# Substitutions in a nanobody against the septation protein SpoVG from Heliobacterium

Target, SpoVG: MKVTDVTIRKSFEDSDLEAIVSVTFNDYFVVHDIKIIKEQNNYYIEMPKHKRADGQLVNIASPTNPTVMQEITKAIIRAYQENAVSEDSMAKQD

Starting nanobody (VHH), numbered sequentially along the chain: QVQLQESGGGLVQAGGSLRLSCAASGSLSSFAGLGWYRQAPGKQRELVAVIGVVNDNYADSVKGRFTISRDNAKNTVYLQMDSLRPEDTAVYYCNARDAADISIRYWGQGTQVTVSS

The two are predicted to dock like this:
């Protein structure tokens, strides 16, 4: 499963939540609302979640394999960092 | 129930080495942001090392002396501390985020490292 596009939907300042992105896999399948979290120069991703009636958050979509999770995380963050360099030359919106 | 348990702390002479271990109660794939923090008396807790997605991240004060690693089969994170200095004296804490909800952090109980001159 290969990350083929990362689109920044919303960016944040002064927050651990850095961005909300949409990620396209294999050019055919998009997952929306993937969150990019930055803390102390470390990046994490959070898959989109559903809040259950008991208040627990569960992933709507996720890899079933830790190795795949790490692979897509690396690809998403690398693509995000490339977009962040480009975004520095543009006026911030929203 | 998530539990992180540190071990390997103790008293060591300056220039010596220690290896800290952090045993997790389940698969390390259940966690993100696996790492180590420390707190010296009268100081704020500070990042020591964290296993990053692309690269591991280290505090400037420990670069070249400390190495973070993991063993997925043993559900354990390690901190190899070489060339120890008295200023490394602190309680060392294992930390992780929940992989499903990264707003949730887990902390170990801490292990004391004391470096004598």

Every structure and every outcome described here was computed, not measured in the laboratory.

## 1. Gly33→Tyr

Gly33 sits in CDR1 of the binder, and this step gave it a large aromatic side chain. The substitution was predicted to be deleterious, so the current lead remained the starting design. Neither version was docked with enough confidence to list contacts for residue 33. A plausible reason is size: glycine has no side chain, and tyrosine may have needed room that was not there.

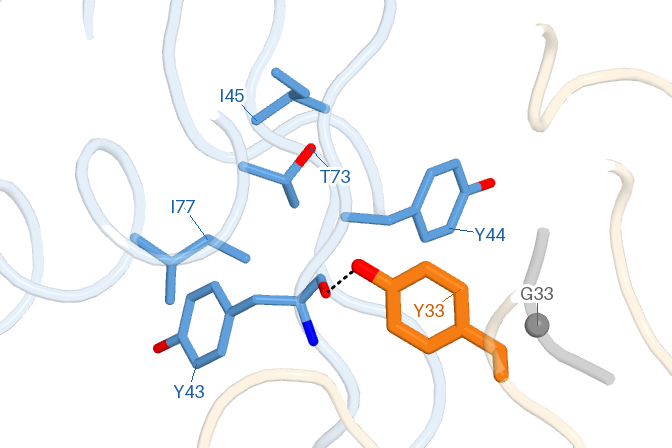
Close-up of Gly33→Tyr, with the old side chain in gray, the new one in orange and target residues Tyr43, Tyr44, Ile45, Thr73 and Ile77 in blue. Here and below, any dashes link polar atoms that lie close in one sampled model; a bond that most other predictions lack is treated as absent in the text.

## 2. Gly33→Tyr/Ser103→Glu

The same CDR1 substitution was combined with one in CDR3, where the small, polar Ser103 became a longer, negatively charged glutamate. The pair was inferior to the current lead by the score and was not kept. With no dependable pose before or after, contacts could not explain the result. Tyr33 alone had also scored worse, so it may account for the loss here, but this step did not show what Glu103 contributed.

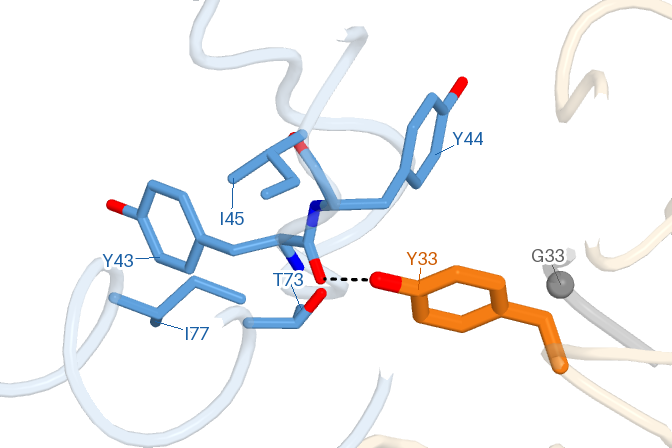
Close-up of Gly33→Tyr/Ser103→Glu, with target residues Tyr43, Tyr44, Ile45, Thr73 and Ile77.

## 3. Ile102→Arg

Ile102, a greasy residue in CDR3, was exchanged for a long, positively charged arginine. The modelled interaction got weaker, and isoleucine was retained. The position's partners on the target could not be assigned reliably in either model. The loss would be consistent with a preference for a hydrophobic side chain here, since arginine carries a full charge that is costly to bury.

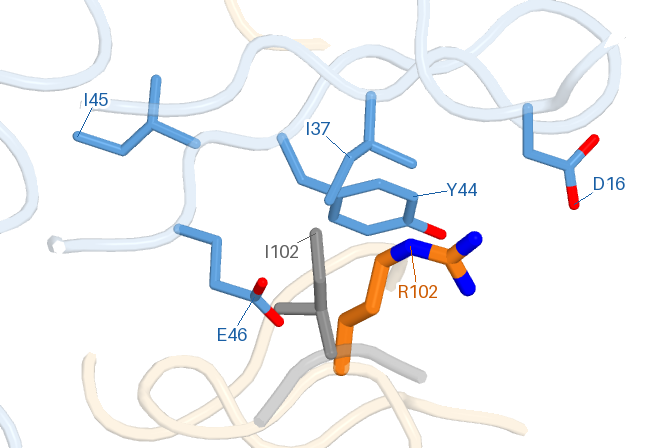
Close-up of Ile102→Arg, with target residues Asp16, Ile37, Tyr44, Ile45 and Glu46.

## 4. Gly33→Ile

Here Gly33 in CDR1 received a branched, purely hydrophobic side chain. This was predicted to be damaging, and the current lead was unchanged. The models again left the contacts uncertain. Isoleucine lacks tyrosine's ring and hydroxyl yet also scored worse, which fits the inference that added bulk, more than any particular chemistry, was the difficulty at position 33.

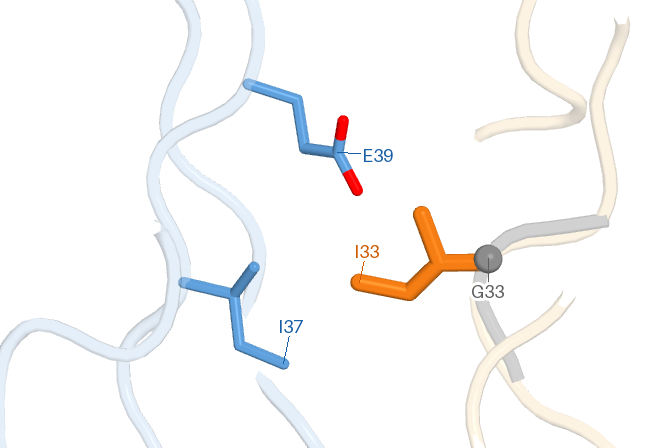
Close-up of Gly33→Ile, with the old binder laid onto the new pose and target residues Ile37 and Glu39 drawn.

## 5. Ser29→Trp

Ser29 lies near the start of CDR1. Replacing it with tryptophan exchanged a small polar side chain for the largest aromatic one. The substitution was predicted to be tolerated, scoring about level with the current lead, and serine was kept. No trustworthy contacts were available for either residue, so the model offered no explanation for the absence of a clear effect.

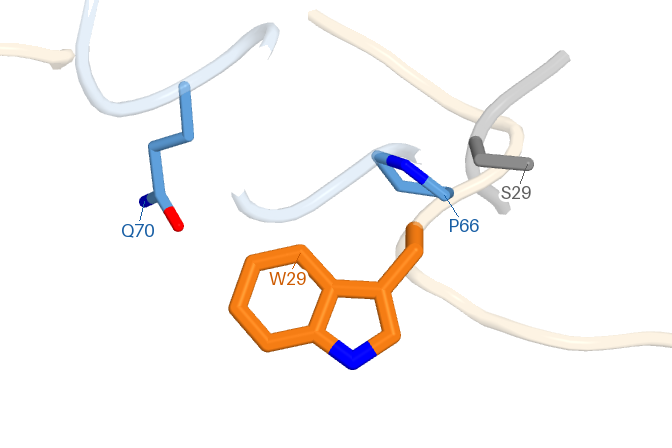
Close-up of Ser29→Trp, with target residues Pro66 and Gln70.

## 6. Val54→Arg

In CDR2, the compact, hydrophobic Val54 was replaced by a long, positively charged arginine. The change was expected to hurt, and valine stayed in the current lead. Its surroundings on the target remained unresolved by the models. One tentative reading is that this position favored a small, uncharged side chain, which arginine could not provide.

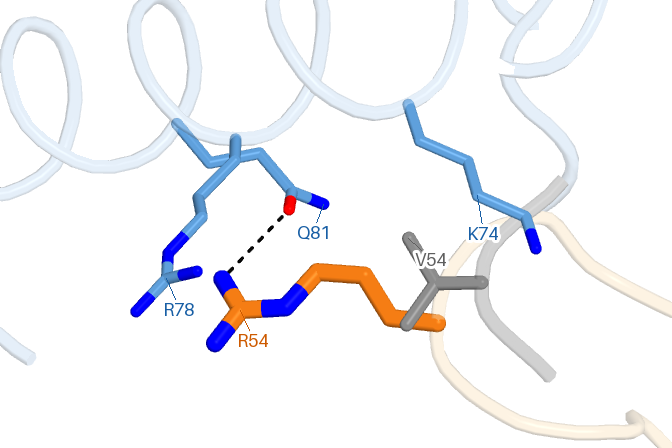
Close-up of Val54→Arg, with target residues Lys74, Arg78 and Gln81.

## 7. Ser103→Asp

This step placed a short, negatively charged side chain at position 103 in CDR3, without any companion substitution. It was predicted to be neutral, and the current lead kept Ser103. Neither model was sure enough to assign target partners. The result suggests that a negative charge at this position was at least bearable in the starting design, although it brought no predicted gain.

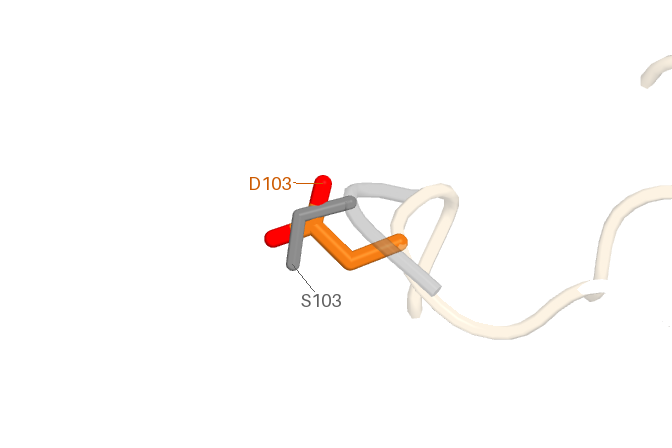
Close-up of Ser103→Asp, with no target residue close enough to be drawn.

## 8. Asn57→Gln

Asn57, in CDR2, was changed to glutamine, which carries the same amide group on a side chain one carbon longer. By the score this was inferior, and asparagine was retained. The contacts were too uncertain to compare. Because the functional group was conserved, the extra length is a likely source of the predicted loss.

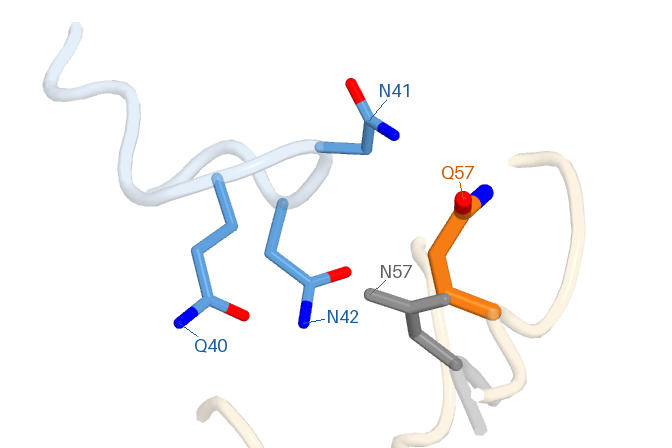
Close-up of Asn57→Gln, with target residues Gln40, Asn41 and Asn42.

## 9. Gly33→Met

Position 33 was tested with methionine, a long, flexible and hydrophobic side chain. The modelled interaction weakened, leaving glycine in place. Contacts could not be read with confidence from either structure. Flexibility evidently did not rescue the score, in line with the inference that side-chain bulk was unwelcome at this point in CDR1.

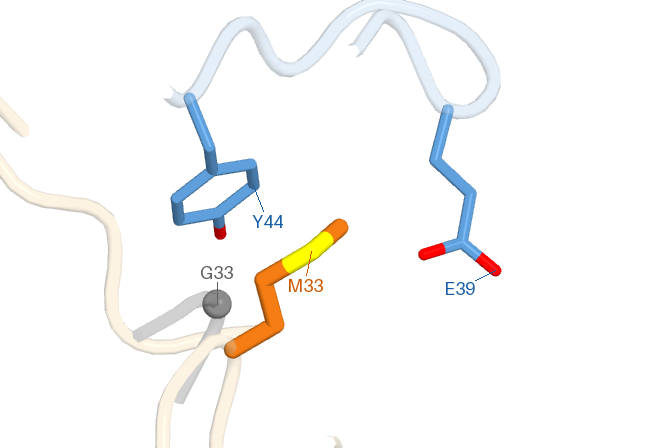
Close-up of Gly33→Met, with target residues Glu39 and Tyr44.

## 10. Asp101→Leu/Ile102→Leu

Two neighboring CDR3 residues both became leucine: Asp101 lost its negative charge, while Ile102 kept its hydrophobic character but changed shape. Together the substitutions were predicted to be damaging, and neither was adopted. No reliable contacts were available to divide the effect between them. Loss of the charge at 101 was the larger chemical change and may have mattered, but the pair did not isolate it.

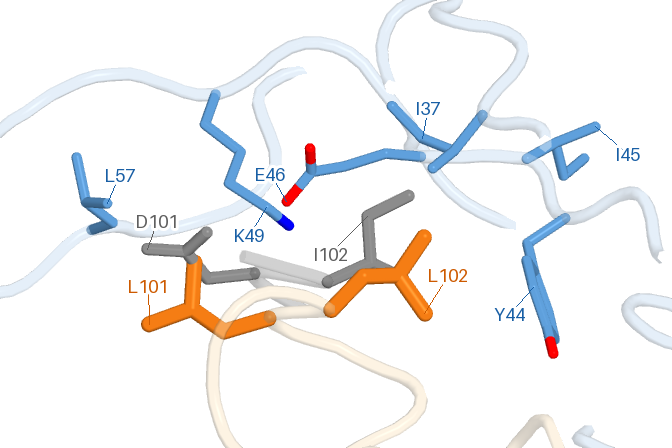
Close-up of Asp101→Leu/Ile102→Leu, with target residues Ile37, Tyr44, Ile45, Glu46, Lys49 and Leu57.

## 11. Val53→Lys

Val53, next to Val54 in CDR2, was replaced by lysine, adding length and a positive charge. The substitution was predicted to be deleterious, and the current lead kept its valine. Again, the models did not fix the residue's partners on the target. Exchanging a hydrophobic side chain for a charged one is the simplest candidate explanation.

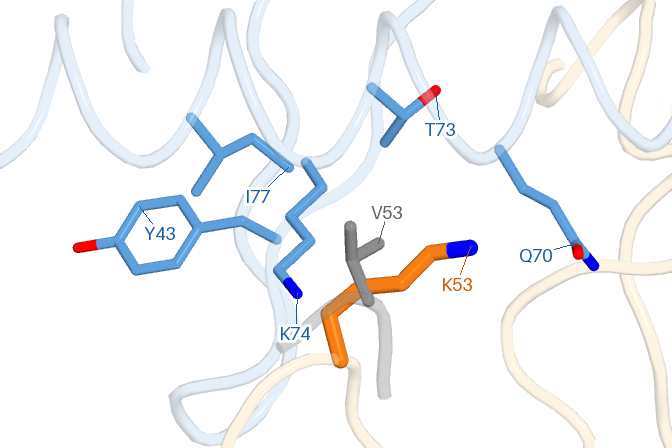
Close-up of Val53→Lys, with target residues Tyr43, Gln70, Thr73, Lys74 and Ile77.

## 12. Arg97→Gly/Arg105→Lys

Two CDR3 arginines were altered together. Arg97 lost its entire side chain, whereas Arg105 kept its positive charge on a different, slimmer group. The combination scored worse than the current lead, so both arginines remained. Contacts were unresolved before and after. Removal of the charged side chain at 97 was the more drastic change, though its share of the loss could not be separated from that of Lys105.

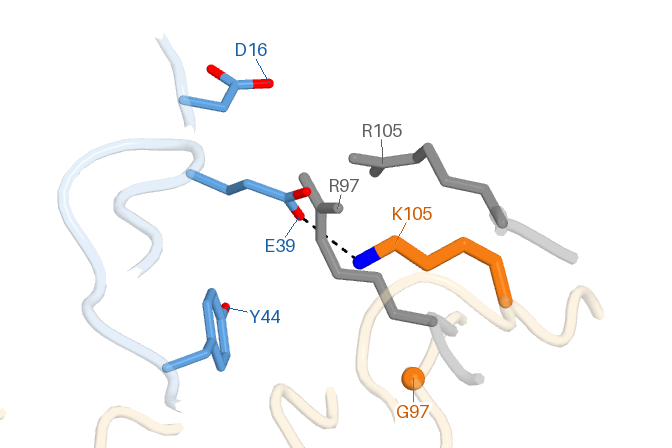
Close-up of Arg97→Gly/Arg105→Lys, with target residues Asp16, Glu39 and Tyr44.

## 13. Arg105→Asn

Near the end of CDR3, Arg105 was exchanged for asparagine, which is shorter, polar and uncharged. This was predicted to be advantageous, and Asn105 was carried forward in a new current lead. The starting design had no dependable pose for comparison, and in the new model Asn105 made no lasting contact with the target. The improvement therefore could not be traced to a direct interaction, and its cause remained open.

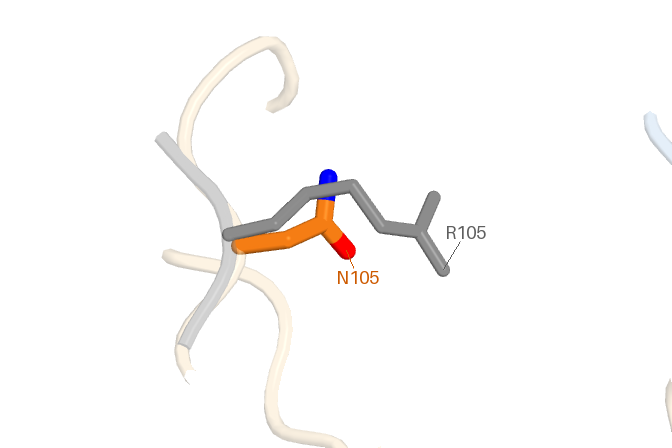
Close-up of Arg105→Asn, with the old binder laid onto the new pose and no target residue close enough to be drawn.

## 14. Arg97→Thr/Asp101→Phe

With Asn105 in place, two more CDR3 residues were changed: Arg97 to a small, uncharged threonine and Asp101 to a bulky, aromatic phenylalanine. The pair was predicted to be strongly damaging, and the current lead was retained. In that lead, the binder's Arg97 formed a salt bridge with target Glu39 and lay against target Tyr44, while Asp101 sat near target Glu46, which has the same charge. The variant no longer gave a trustworthy pose. Threonine cannot replace arginine's charge opposite Glu39, a probable contributor, but the effect of Phe101 was not separated.

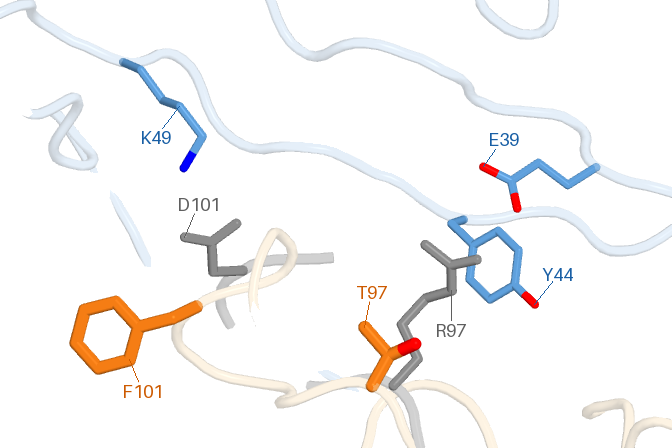
Close-up of Arg97→Thr/Asp101→Phe, with the variant laid onto the earlier design's pose and target residues Glu39, Tyr44 and Lys49 drawn.

## 15. Ala100→Phe

Ala100, in the middle of CDR3, was replaced by the much larger, aromatic phenylalanine. The substitution was predicted to be beneficial, and Phe100 joined Asn105 in the current lead. Alanine had made only marginal contact with target Asn59. In the new model, residue 100 formed a hydrogen bond to Asn59 through its own backbone, and the phenylalanine side chain rested on target Pro66 and Met69. The added hydrophobic surface probably explains at least part of the gain.

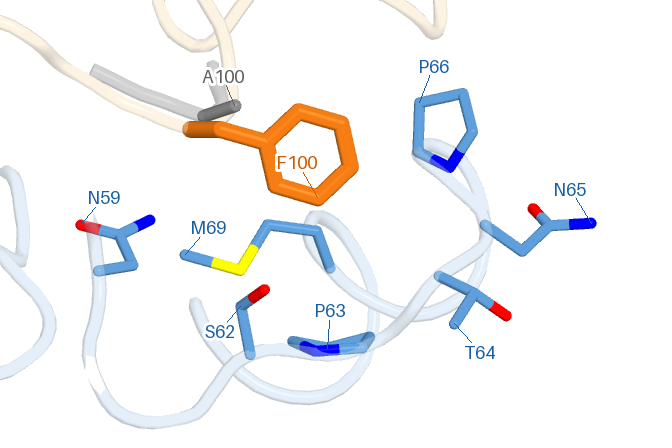
Close-up of Ala100→Phe, with target residues Asn59, Ser62, Pro63, Thr64, Asn65, Pro66 and Met69.

## 16. Ser29→Asp/Ala99→Leu

This step joined a CDR1 substitution, which gave position 29 a negative charge, to a CDR3 substitution, which enlarged a small hydrophobic residue. The pair was superior by a large margin, and both changes were carried forward. Ser29 had only grazed target Pro66, Thr67 and Gln70; Asp29 formed a hydrogen bond to Gln70 through its backbone. Ala99 had touched Met69 lightly, whereas Leu99 nestled against Pro66, Met69 and Gln70. Leucine's larger hydrophobic surface likely helped, but the two substitutions were not tested apart.

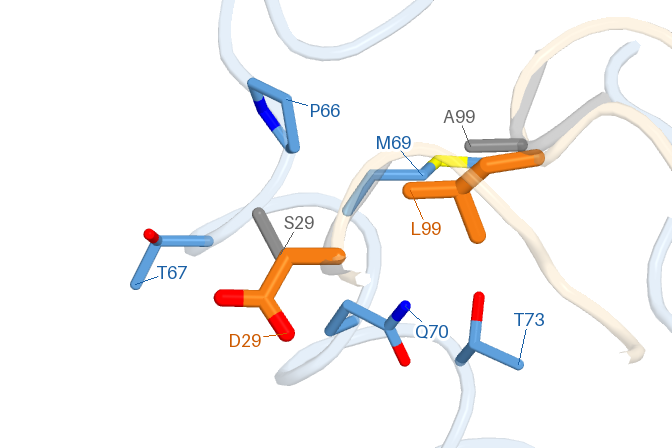
Close-up of Ser29→Asp/Ala99→Leu, with target residues Pro66, Thr67, Met69, Gln70 and Thr73.

## Final design and what this target wants from a binder

The best design overall came from the last step and combined Ser29→Asp, Ala99→Leu, Ala100→Phe and Arg105→Asn. It was predicted to be far better than the starting design, with moderate confidence in its modelled interface.

Final nanobody: QVQLQESGGGLVQAGGSLRLSCAASGSLDSFAGLGWYRQAPGKQRELVAVIGVVNDNYADSVKGRFTISRDNAKNTVYLQMDSLRPEDTAVYYCNARDLFDISINYWGQGTQVTVSS

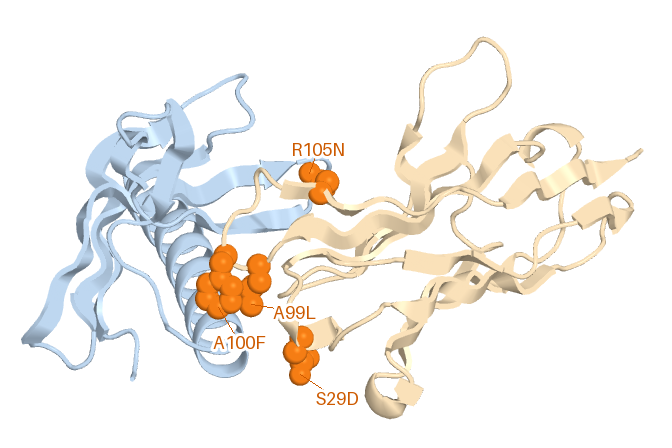
The whole final complex, with the target in pale blue, the binder in pale orange and the side chains that differ from the start shown as orange spheres.

The predictions favored a hydrophobic CDR3 tip against target Pro66 and Met69. Phe100 was supported on its own; Leu99 was supported only together with Asp29. At position 29, tryptophan had been neutral in the starting design, and the modelled hydrogen bond of Asp29 came from its backbone, so the need for an aspartate side chain is unproven.

Elsewhere in CDR3, the predictions favored keeping Arg97, which paired with target Glu39 and lay against Tyr44. Both variants lacking it scored worse, though each carried a second change. Ile102 rested on target Ile37 and Tyr44; arginine there was unfavorable, and leucine was tested only alongside Leu101. Asp101 formed a salt bridge with target Lys49 despite lying near the like-charged Glu46. Its hydrophobic replacements fared poorly, but always in pairs.

In CDR2, small hydrophobic side chains were preferred at positions 53 and 54, where the valines lay against target Lys74, with Thr73 also beside Val53 and Ile77 beside Val54. Added positive charge at either position is best avoided. Asn57 used its side chain to hydrogen-bond to the backbone of target Gln40, and the longer glutamine was disfavored.

In CDR1, Gly33 is best left alone, since tyrosine, isoleucine and methionine all scored worse. Position 103 tolerated aspartate without benefit. Asparagine was favored at position 105, for reasons the contacts did not reveal.